# Mutating a nanobody against a Poribacteria PIN family protein

The target was a putative toxin-antitoxin system toxin component of the PIN family, from Poribacteria bacterium.

Target sequence: MNEPEQRQQIYRATLDTNVFVRAIIQTDNLANELIRLWRNKYFVLVLPKMVVEELQDVVSRRSFIRKYQYPLTRATHLIDEINQRATIVEIQSSFEFCRDVSDNPLVDCAIQEKVHFLVSYDKDLLDDPELNRNLFEYGVEIIDPLVFLEKLRDAEINTYASNINID

Starting nanobody, numbered sequentially: QVKLQESGGGLVQPGESLTLSCAVSVRDFWLYIMGWYRQAPGKQREMVASITIFGFTDYLDSVKGRFTVSRDNTKNTVKLQMNSLKPEDTAIYYCNANSLSDDDSEDYWGQGTQVTVSS

Structure prediction before any mutation:
């Protein structure tokens, strides 16, 4: 079929805590652009509850606030938005694929919720060939935030091209 | 490495229009958030308009409805359409580029172009 992409499904993604942390500590970076794209419904954000709890814990630490000098209101506003608008799930089973056990909820969520992408800055996730092979069997790709931005750009271009060519 | 050159400034009467243009010399222009800033004598530089890689715009409150920022990723240009100009819009206008890549977090600035709105 020559035009299967005319009704391309919106991407579903699980974002690692480190993406949100970067969006909070700096205002004009790649992570902030991804948050803006999420706010404008360019993709569906799916998170395990434990990632939201981890985020809250990290950005509330006084030492962390002192180190990065961000207003706490920026952090609380983002967390409130996530709680109100993201798809937050409880993990029902564990595959135990991660070298670091603390990362398993992120991976388990991505598989359970059938996301397209697991997005992280963490090289231990990105560069783990066995983990990546396991997730590939479930249709999940582990990618960094820049690659995810490129996927979203490409999806937008394809949607625009399809709209122009609608007969 | 990244070079920005503004053009289109000048002297105009209140109520007139100007179009500023910024030519950007860079390879992956689509990865840059672009902005227009202005600085009047004795004042701090302030953001006037910004446009993200997906075309989301933001404006200084005092210029909303009068100014429009746009970008052309095929020509590596950013434009600021300034309508209904007022004397308080008199300033040097600067083009700004900010890379979204974590490897290049530097802001880049043009040399500025003067806009003068006579009283």
């Amino acid at each position: 079929m020559n035009e299967p992409e005319q009704r391309q499904q919106i991407y579903r993604a699980t974002l690692d805590t480190n993406v949100f942390v970067r969006a909070i500590i700096q205002t004009d970076n790649l992570a902030n652009e991804l948050i803006r794209l999420w706010r404008n419904k360019y993709f569906v954000l799916v998170l395990p509850k434990m990632v939201v709890e981890e985020l809250q814990d990290v950005v509330s630490r006084r030492s962390f606030i002192r180190k990065y000098q961000y207003p706490l209101t920026r952090a609380t506003h983002l967390i409130d938005e996530i709680n109100q608008r993201a798809t937050i799930v409880e993990i029902q089973s564990s595959f135990e694929f991660c070298r670091d056990v603390s990362d398993n909820p992120l991976v388990d969520c991505a598989i359970q919720e059938k996301v397209h992408f697991l997005v992280s800055y963490d090289k231990d996730l990105l560069d783990d060939p066995e983990l990546n092979r396991n997730l590939f069997e479930y249709g999940v790709e582990i990618i960094d935030p820049l690659v995810f931005l490129e996927k979203l750009r490409d999806a937008e271009i394809n949607t625009y091209a399809s709209n122009i060519n609608i007969d | 490495q990244v070079k920005l050159q503004e053009s289109g400034g000048g002297l105009v009467q209140p109520g007139e229009s100007l179009t500023l243009s910024c030519a950007v010399s860079v390879r992956d222009f689509w990865l840059y958030i672009m902005g227009w800033y202005r600085q009047a004598p004795g004042k701090q530089r302030e953001m006037v308009a910004s446009i993200t890689i997906f075309g989301f715009t933001d404006y200084l409150d005092s210029v909303k409805g009068r100014f429009t920022v746009s970008r052309d990723n095929t020509k590596n240009t950013v434009k600021l359409q300034m309508n209904s100009l007022k004397p308080e819009d008199t300033a040097i206008y600067y083009c700004n580029a900010n890379s979204l890549s974590d490897d290049d977090s530097e802001d880049y600035w043009g040399q500025g172009t003067q806009v003068t709105v006579s009283s």

Nothing here was measured: every structure and every effect on binding was a computed prediction.

## Methionine in place of Ile53

Ile53, in the binder's CDR2 loop, rested against the target's Glu33 and Leu149. Under the methionine mutation, interaction with the target was predicted to be favoured, and this mutant became the baseline.

Met53 traded those neighbours for the target's Arg153. Its longer, unbranched side chain may have lain more easily along the arginine's hydrocarbon stem.

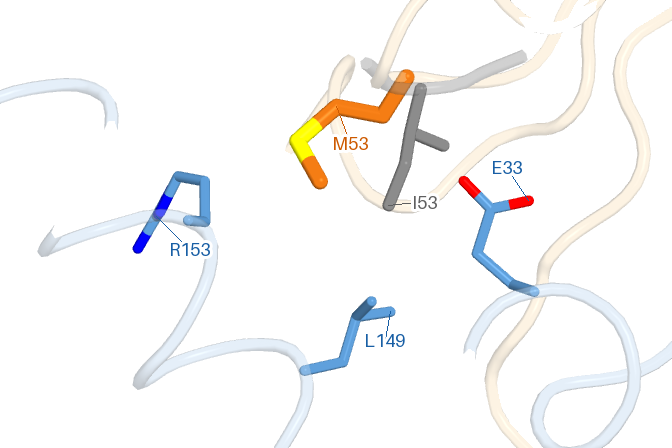
Methionine (orange) in place of Ile53 (gray), with the target's Glu33, Leu149 and Arg153 in blue. Each close-up shows one of several predicted models, with close polar atoms joined by dashes; only those that persist from model to model count as bonds in the text.

## Proline in place of Ile33

The binder's Ile33, in CDR1, only grazed the target's Asp28. Introducing proline sharply lowered predicted affinity, so the baseline stood.

The mutant could not be placed reliably on the target. So light a contact hardly explained the loss; more likely, proline's ring and missing backbone NH disturbed the local fold.

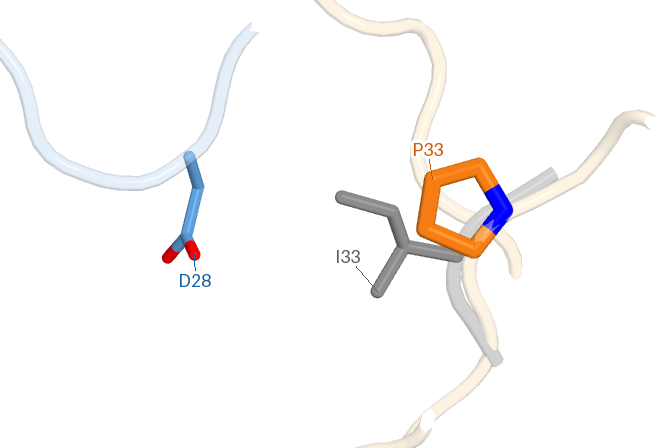
Proline in place of Ile33, laid onto the earlier design's pose, with the target's Asp28.

## Valine in place of Asn98

Asn98, in the binder's CDR3, had no lasting contact with the target. What valine did, basically, was leave modelled binding as it was, and the mutation was not kept.

Val98 also stayed clear of the target, which probably explained why a switch from polar to hydrophobic mattered so little.

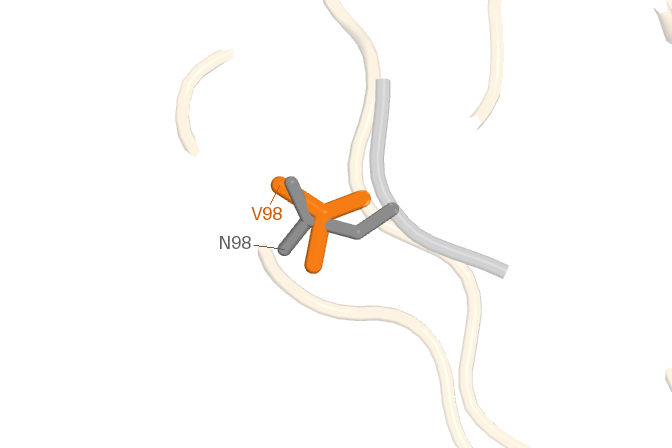
Valine in place of Asn98, with no target residue close enough to draw.

## Asparagine in place of Ser105

Further along CDR3, Ser105 also sat away from the interface. The asparagine mutant was expected to bind about as tightly as the baseline and was set aside.

Asn105 found no partner either. One small polar residue presumably served as well as another.

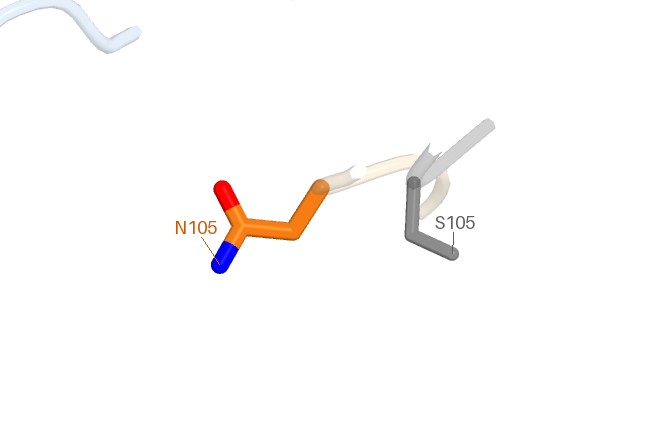
Asparagine in place of Ser105, with no target residue within drawing range.

## Glutamine in place of Phe56, tyrosine in place of Leu100

The binder's Phe56, in CDR2, lay against Glu33, Arg36, Leu37 and Asn40 on a target helix, while Leu100, in CDR3, touched the same Glu33. The computed verdict on glutamine and tyrosine together was greatly reduced binding, and both were dropped.

No dependable binding arrangement emerged. Glutamine removed a broad hydrophobic face, and tyrosine added bulk where leucine had fitted. Either could have been responsible.

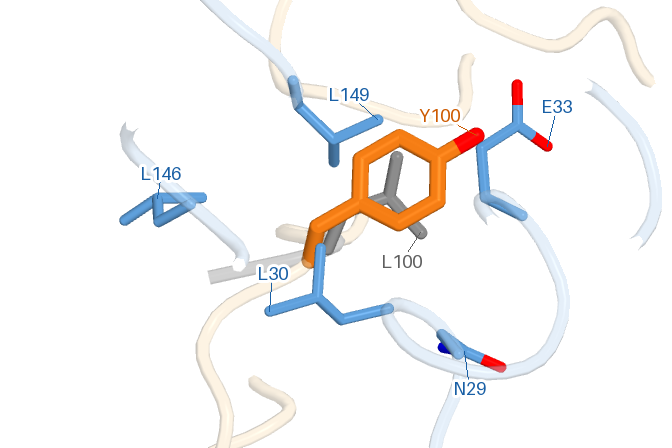
Tyrosine in place of Leu100, with the target's Asn29, Leu30, Glu33, Leu146 and Leu149.

## Serine in place of Gly55

Gly55 sat between the two CDR2 phenylalanines without engaging the target itself. Were the binder to take on serine here, the predicted result would be essentially no change in binding, so glycine stayed.

Ser55 made no stable contact, and the loop apparently had room for a small side chain.

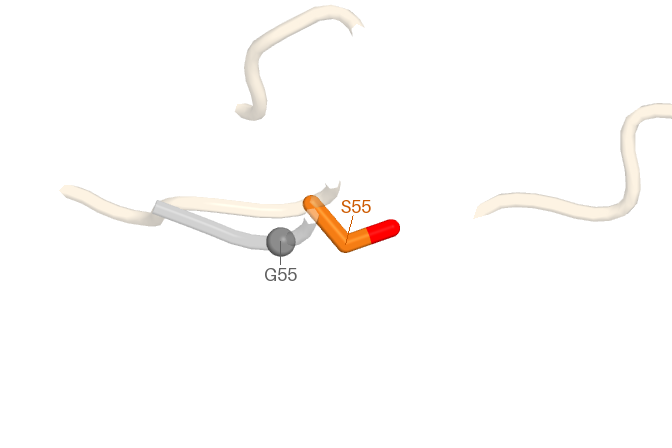
Serine in place of Gly55, with no target residue near enough to show.

## Tyrosine in place of Phe56

This mutation changed only the binder's Phe56, the ring covering the target's Glu33, Arg36, Leu37 and Asn40. With tyrosine, the modelled interaction was strongly disfavoured, and the baseline kept phenylalanine.

The mutant's position on the target became uncertain, although tyrosine adds just a hydroxyl. The site may have lacked the space or the hydrogen-bond partner for it. A preference for a nonpolar ring would also fit the earlier glutamine double mutant.

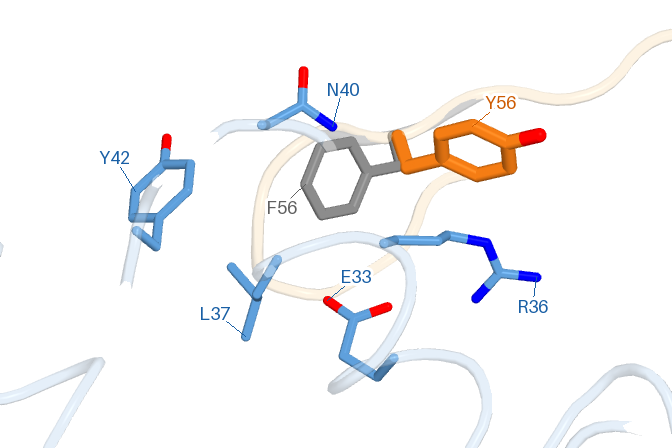
Tyrosine in place of Phe56, laid onto the earlier design's pose, with the target's Glu33, Arg36, Leu37, Asn40 and Tyr42.

## Glutamate in place of Thr52, leucine in place of Phe54

In CDR2, Thr52 hydrogen-bonded to the target's Glu33, and Phe54 nestled among the target's Leu37, Tyr42, Leu152, Arg153 and Glu156. Introducing glutamate and leucine cut predicted affinity drastically, and neither was carried forward.

No trustworthy complex was obtained. Glutamate would put one negative charge beside another, and leucine would fill less space than the ring, but the two effects could not be separated.

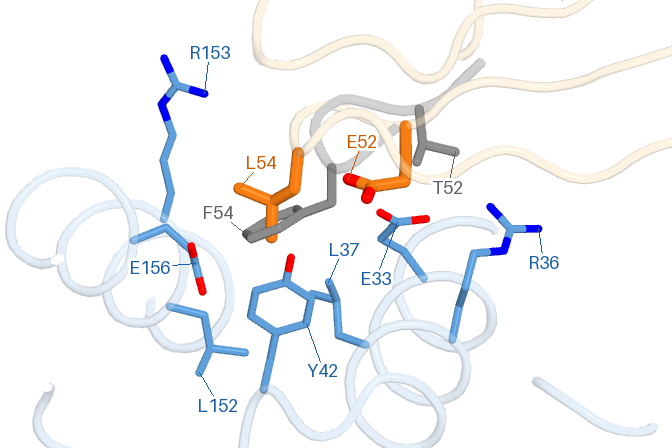
Glutamate in place of Thr52 and leucine in place of Phe54, with target residues including Glu33, Leu37, Tyr42 and Arg153.

## Proline in place of Met53, glycine in place of Asp103

The binder's Met53 leaned on the target's Arg153, whereas Asp103, in CDR3, had no regular partner. What proline and glycine did was give computed binding a large boost, and the double mutant became the baseline.

Pro53 only brushed the target's Glu33, and Gly103 stayed out of contact, but other residues shifted. The binder's Phe54 gave up Tyr42 and Glu156, settled against Glu33 and formed a backbone hydrogen bond to it. The binder's Leu31 regained the target's Leu146, a contact of the starting design.

Proline may have held CDR2 in a suitable shape, while glycine may have relaxed CDR3 or removed an unhelpful charge. Neither was tested alone, so the credit belonged to the pair.

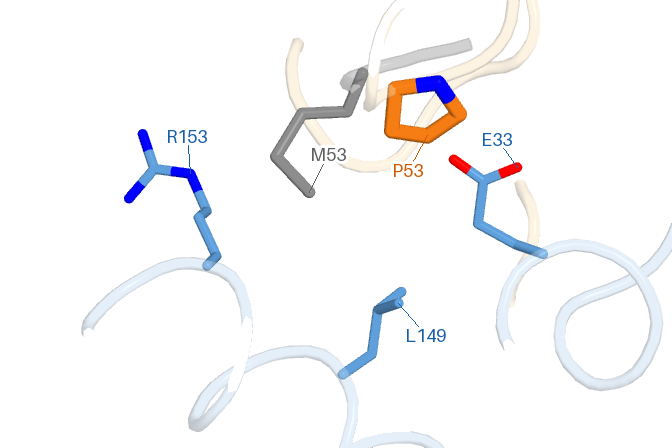
Proline in place of Met53, with the target's Glu33, Leu149 and Arg153.

## Arginine in place of Ser101

Ser101, in CDR3, had no persistent contact with the target. The arginine mutant was predicted to bind more tightly and took over as the baseline.

Arg101 just reached the target's Leu146, too faint a touch to explain the gain. Its positive charge may have helped by offsetting an acidic loop near a partly acidic target surface.

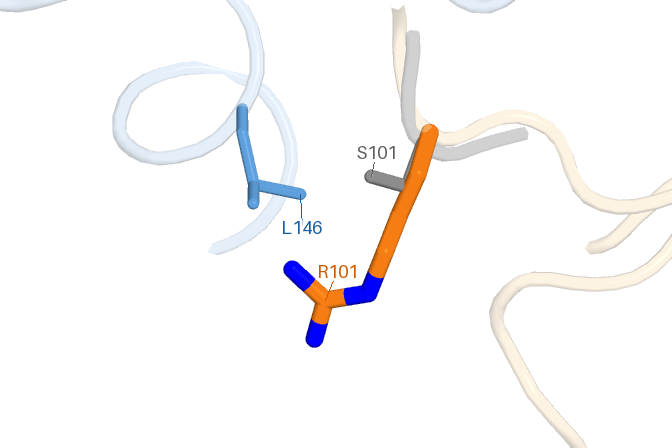
Arginine in place of Ser101, with the target's Leu146.

## Asparagine in place of Ser105, on the Arg101 baseline

The binder's Ser105 still lay off the interface after the nearby CDR3 mutations. The modelled verdict on asparagine was unchanged binding, and serine remained.

Asn105 again engaged nothing on the target, suggesting that the position had stayed tolerant.

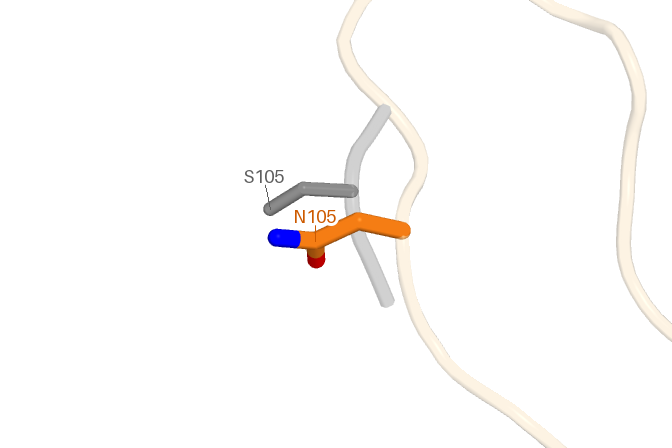
Asparagine in place of Ser105, with no target residue close enough to appear.

## Serine in place of Asp102

Asp102, in CDR3, formed a salt bridge with the target's Arg22 and both touched and hydrogen-bonded to its Tyr121. Were the binder to take on serine, the expected result would be a loss of binding, so aspartate was retained.

Ser102 merely skimmed the target's Arg22 and Asp28. The binder's Ile33 moved from Asp28 to Asn29, Asn98 hydrogen-bonded to Asn29, Phe54 regained Tyr42, and Leu100 lost Leu30. The new contacts apparently could not make up for a carboxylate that had satisfied both an arginine and a tyrosine.

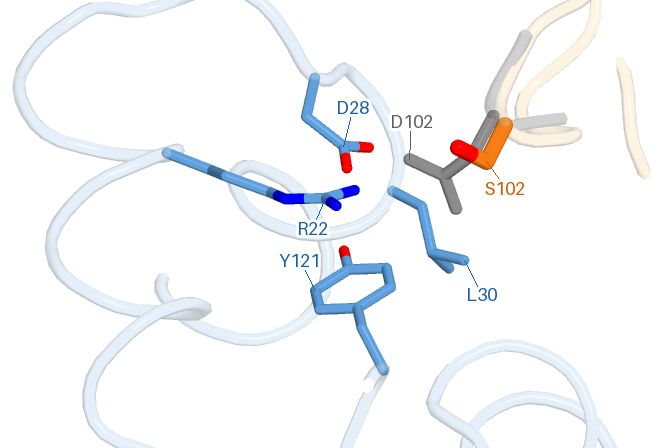
Serine in place of Asp102, with the target's Arg22, Asp28, Leu30 and Tyr121.

## Alanine in place of Thr52

The binder's Thr52 sat against the target's Glu33 and hydrogen-bonded to it. Under the alanine mutation, the predicted interaction was disfavoured, and the baseline held.

Ala52 made only glancing contact with the target's Glu33 and Arg36. The binder's Phe54 lost its hold on Glu33, backbone hydrogen bond included, and both it and Phe56 picked up Tyr42, while Ile33 left Asp28. The threonine hydroxyl probably helped position the whole loop.

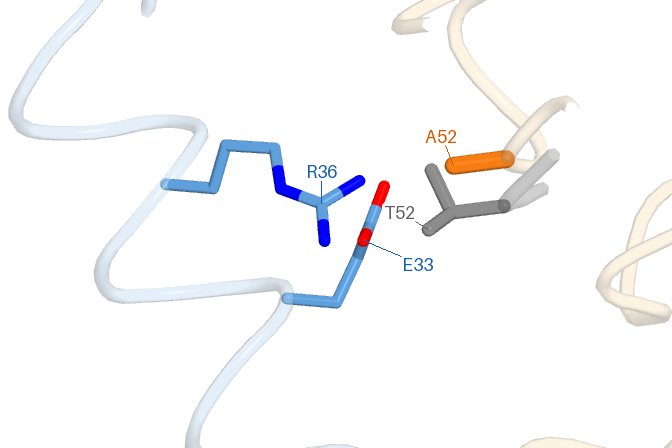
Alanine in place of Thr52, with the target's Glu33 and Arg36.

## Arginine in place of Leu31

Leu31, in CDR1, made a hydrophobic contact with the target's Leu146. Introducing arginine lowered computed affinity steeply, and the mutation was discarded.

Arg31 still lay against Leu146, so the contacts alone did not explain the drop. A likely cost was placing a charged group, which prefers water, against a greasy patch.

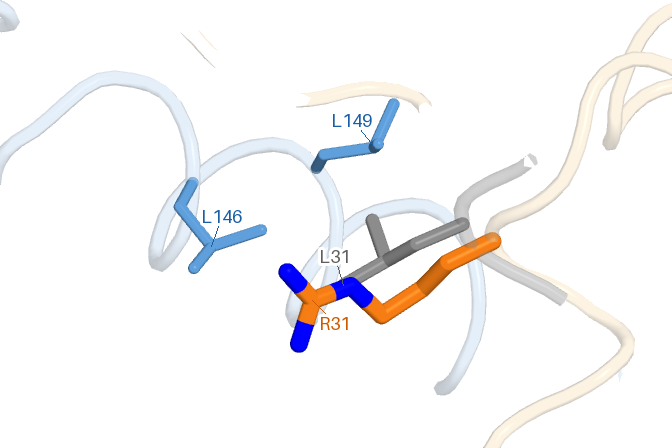
Arginine in place of Leu31, with the target's Leu146 and Leu149.

## Serine in place of Thr52, asparagine in place of Ser105

These mutations paired the binder's Thr52, hydrogen-bonded to the target's Glu33, with Ser105, which had no target partner. What they did, basically, was leave predicted binding where it was, and neither was adopted.

Ser52 kept the hydrogen bond, and Asn105 remained out of contact. Since asparagine alone had been neutral and alanine at 52 had done worse, the hydroxyl seemed to matter more than threonine's methyl group.

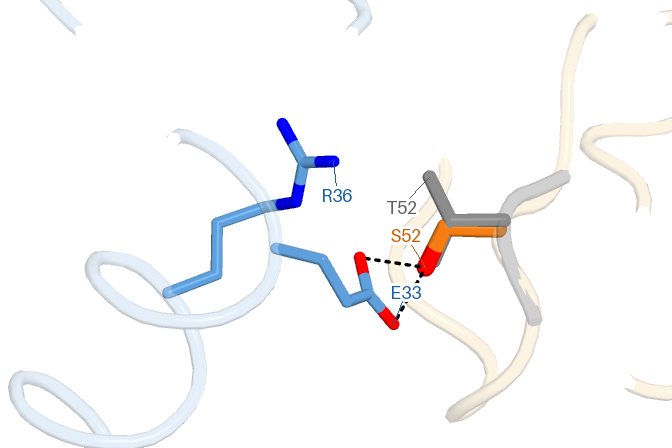
Serine in place of Thr52, with the target's Glu33 and Arg36.

## The resulting design

The best design carried proline in place of Ile53, arginine in place of Ser101 and glycine in place of Asp103. It was predicted to bind far better than the starting nanobody, with a confidently modelled interface.

Final sequence: QVKLQESGGGLVQPGESLTLSCAVSVRDFWLYIMGWYRQAPGKQREMVASITPFGFTDYLDSVKGRFTVSRDNTKNTVKLQMNSLKPEDTAIYYCNANSLRDGDSEDYWGQGTQVTVSS

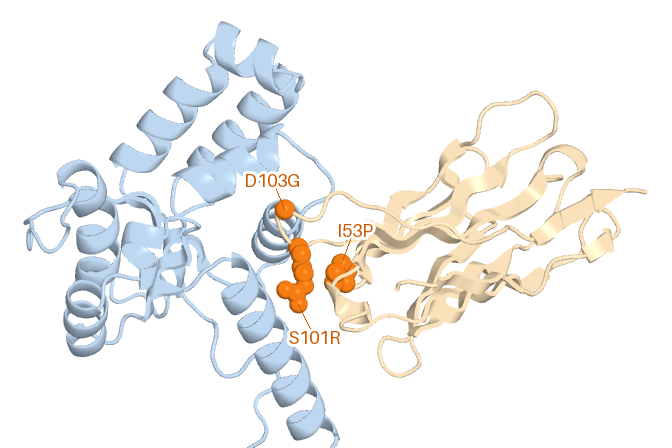
The final complex, with the target in pale blue, the binder in pale orange and the side chains that differ from the start as orange spheres.

## What this target wants from a binder

The predictions favoured a hydrophobic core of contacts on the target's helices. The binder's Trp30 lay on Leu149, Glu150 and Arg153, Leu31 on Leu146, Phe54 between Leu37 and the helix bearing Leu152, and Phe56 over Arg36, Leu37 and Asn40. Leu100 covered Asn29, Leu30 and Glu33, with a backbone hydrogen bond to Leu30. Single mutations supported leucine at 31 and phenylalanine at 56, whereas Phe54 and Leu100 were changed only in pairs and Trp30 never.

The favoured polar anchors were a small hydroxyl residue at binder position 52, facing the target's Glu33, and aspartate at 102, facing its Arg22 and Tyr121. Pro53 with Gly103 helped as a pair, as did Arg101 alone, despite little direct contact. Positions 55, 98 and 105 tolerated the mutations tried.

The predictions argued against arginine at binder position 31, proline at 33, an added hydroxyl at 56, and removing either the hydroxyl at 52 or the carboxylate at 102.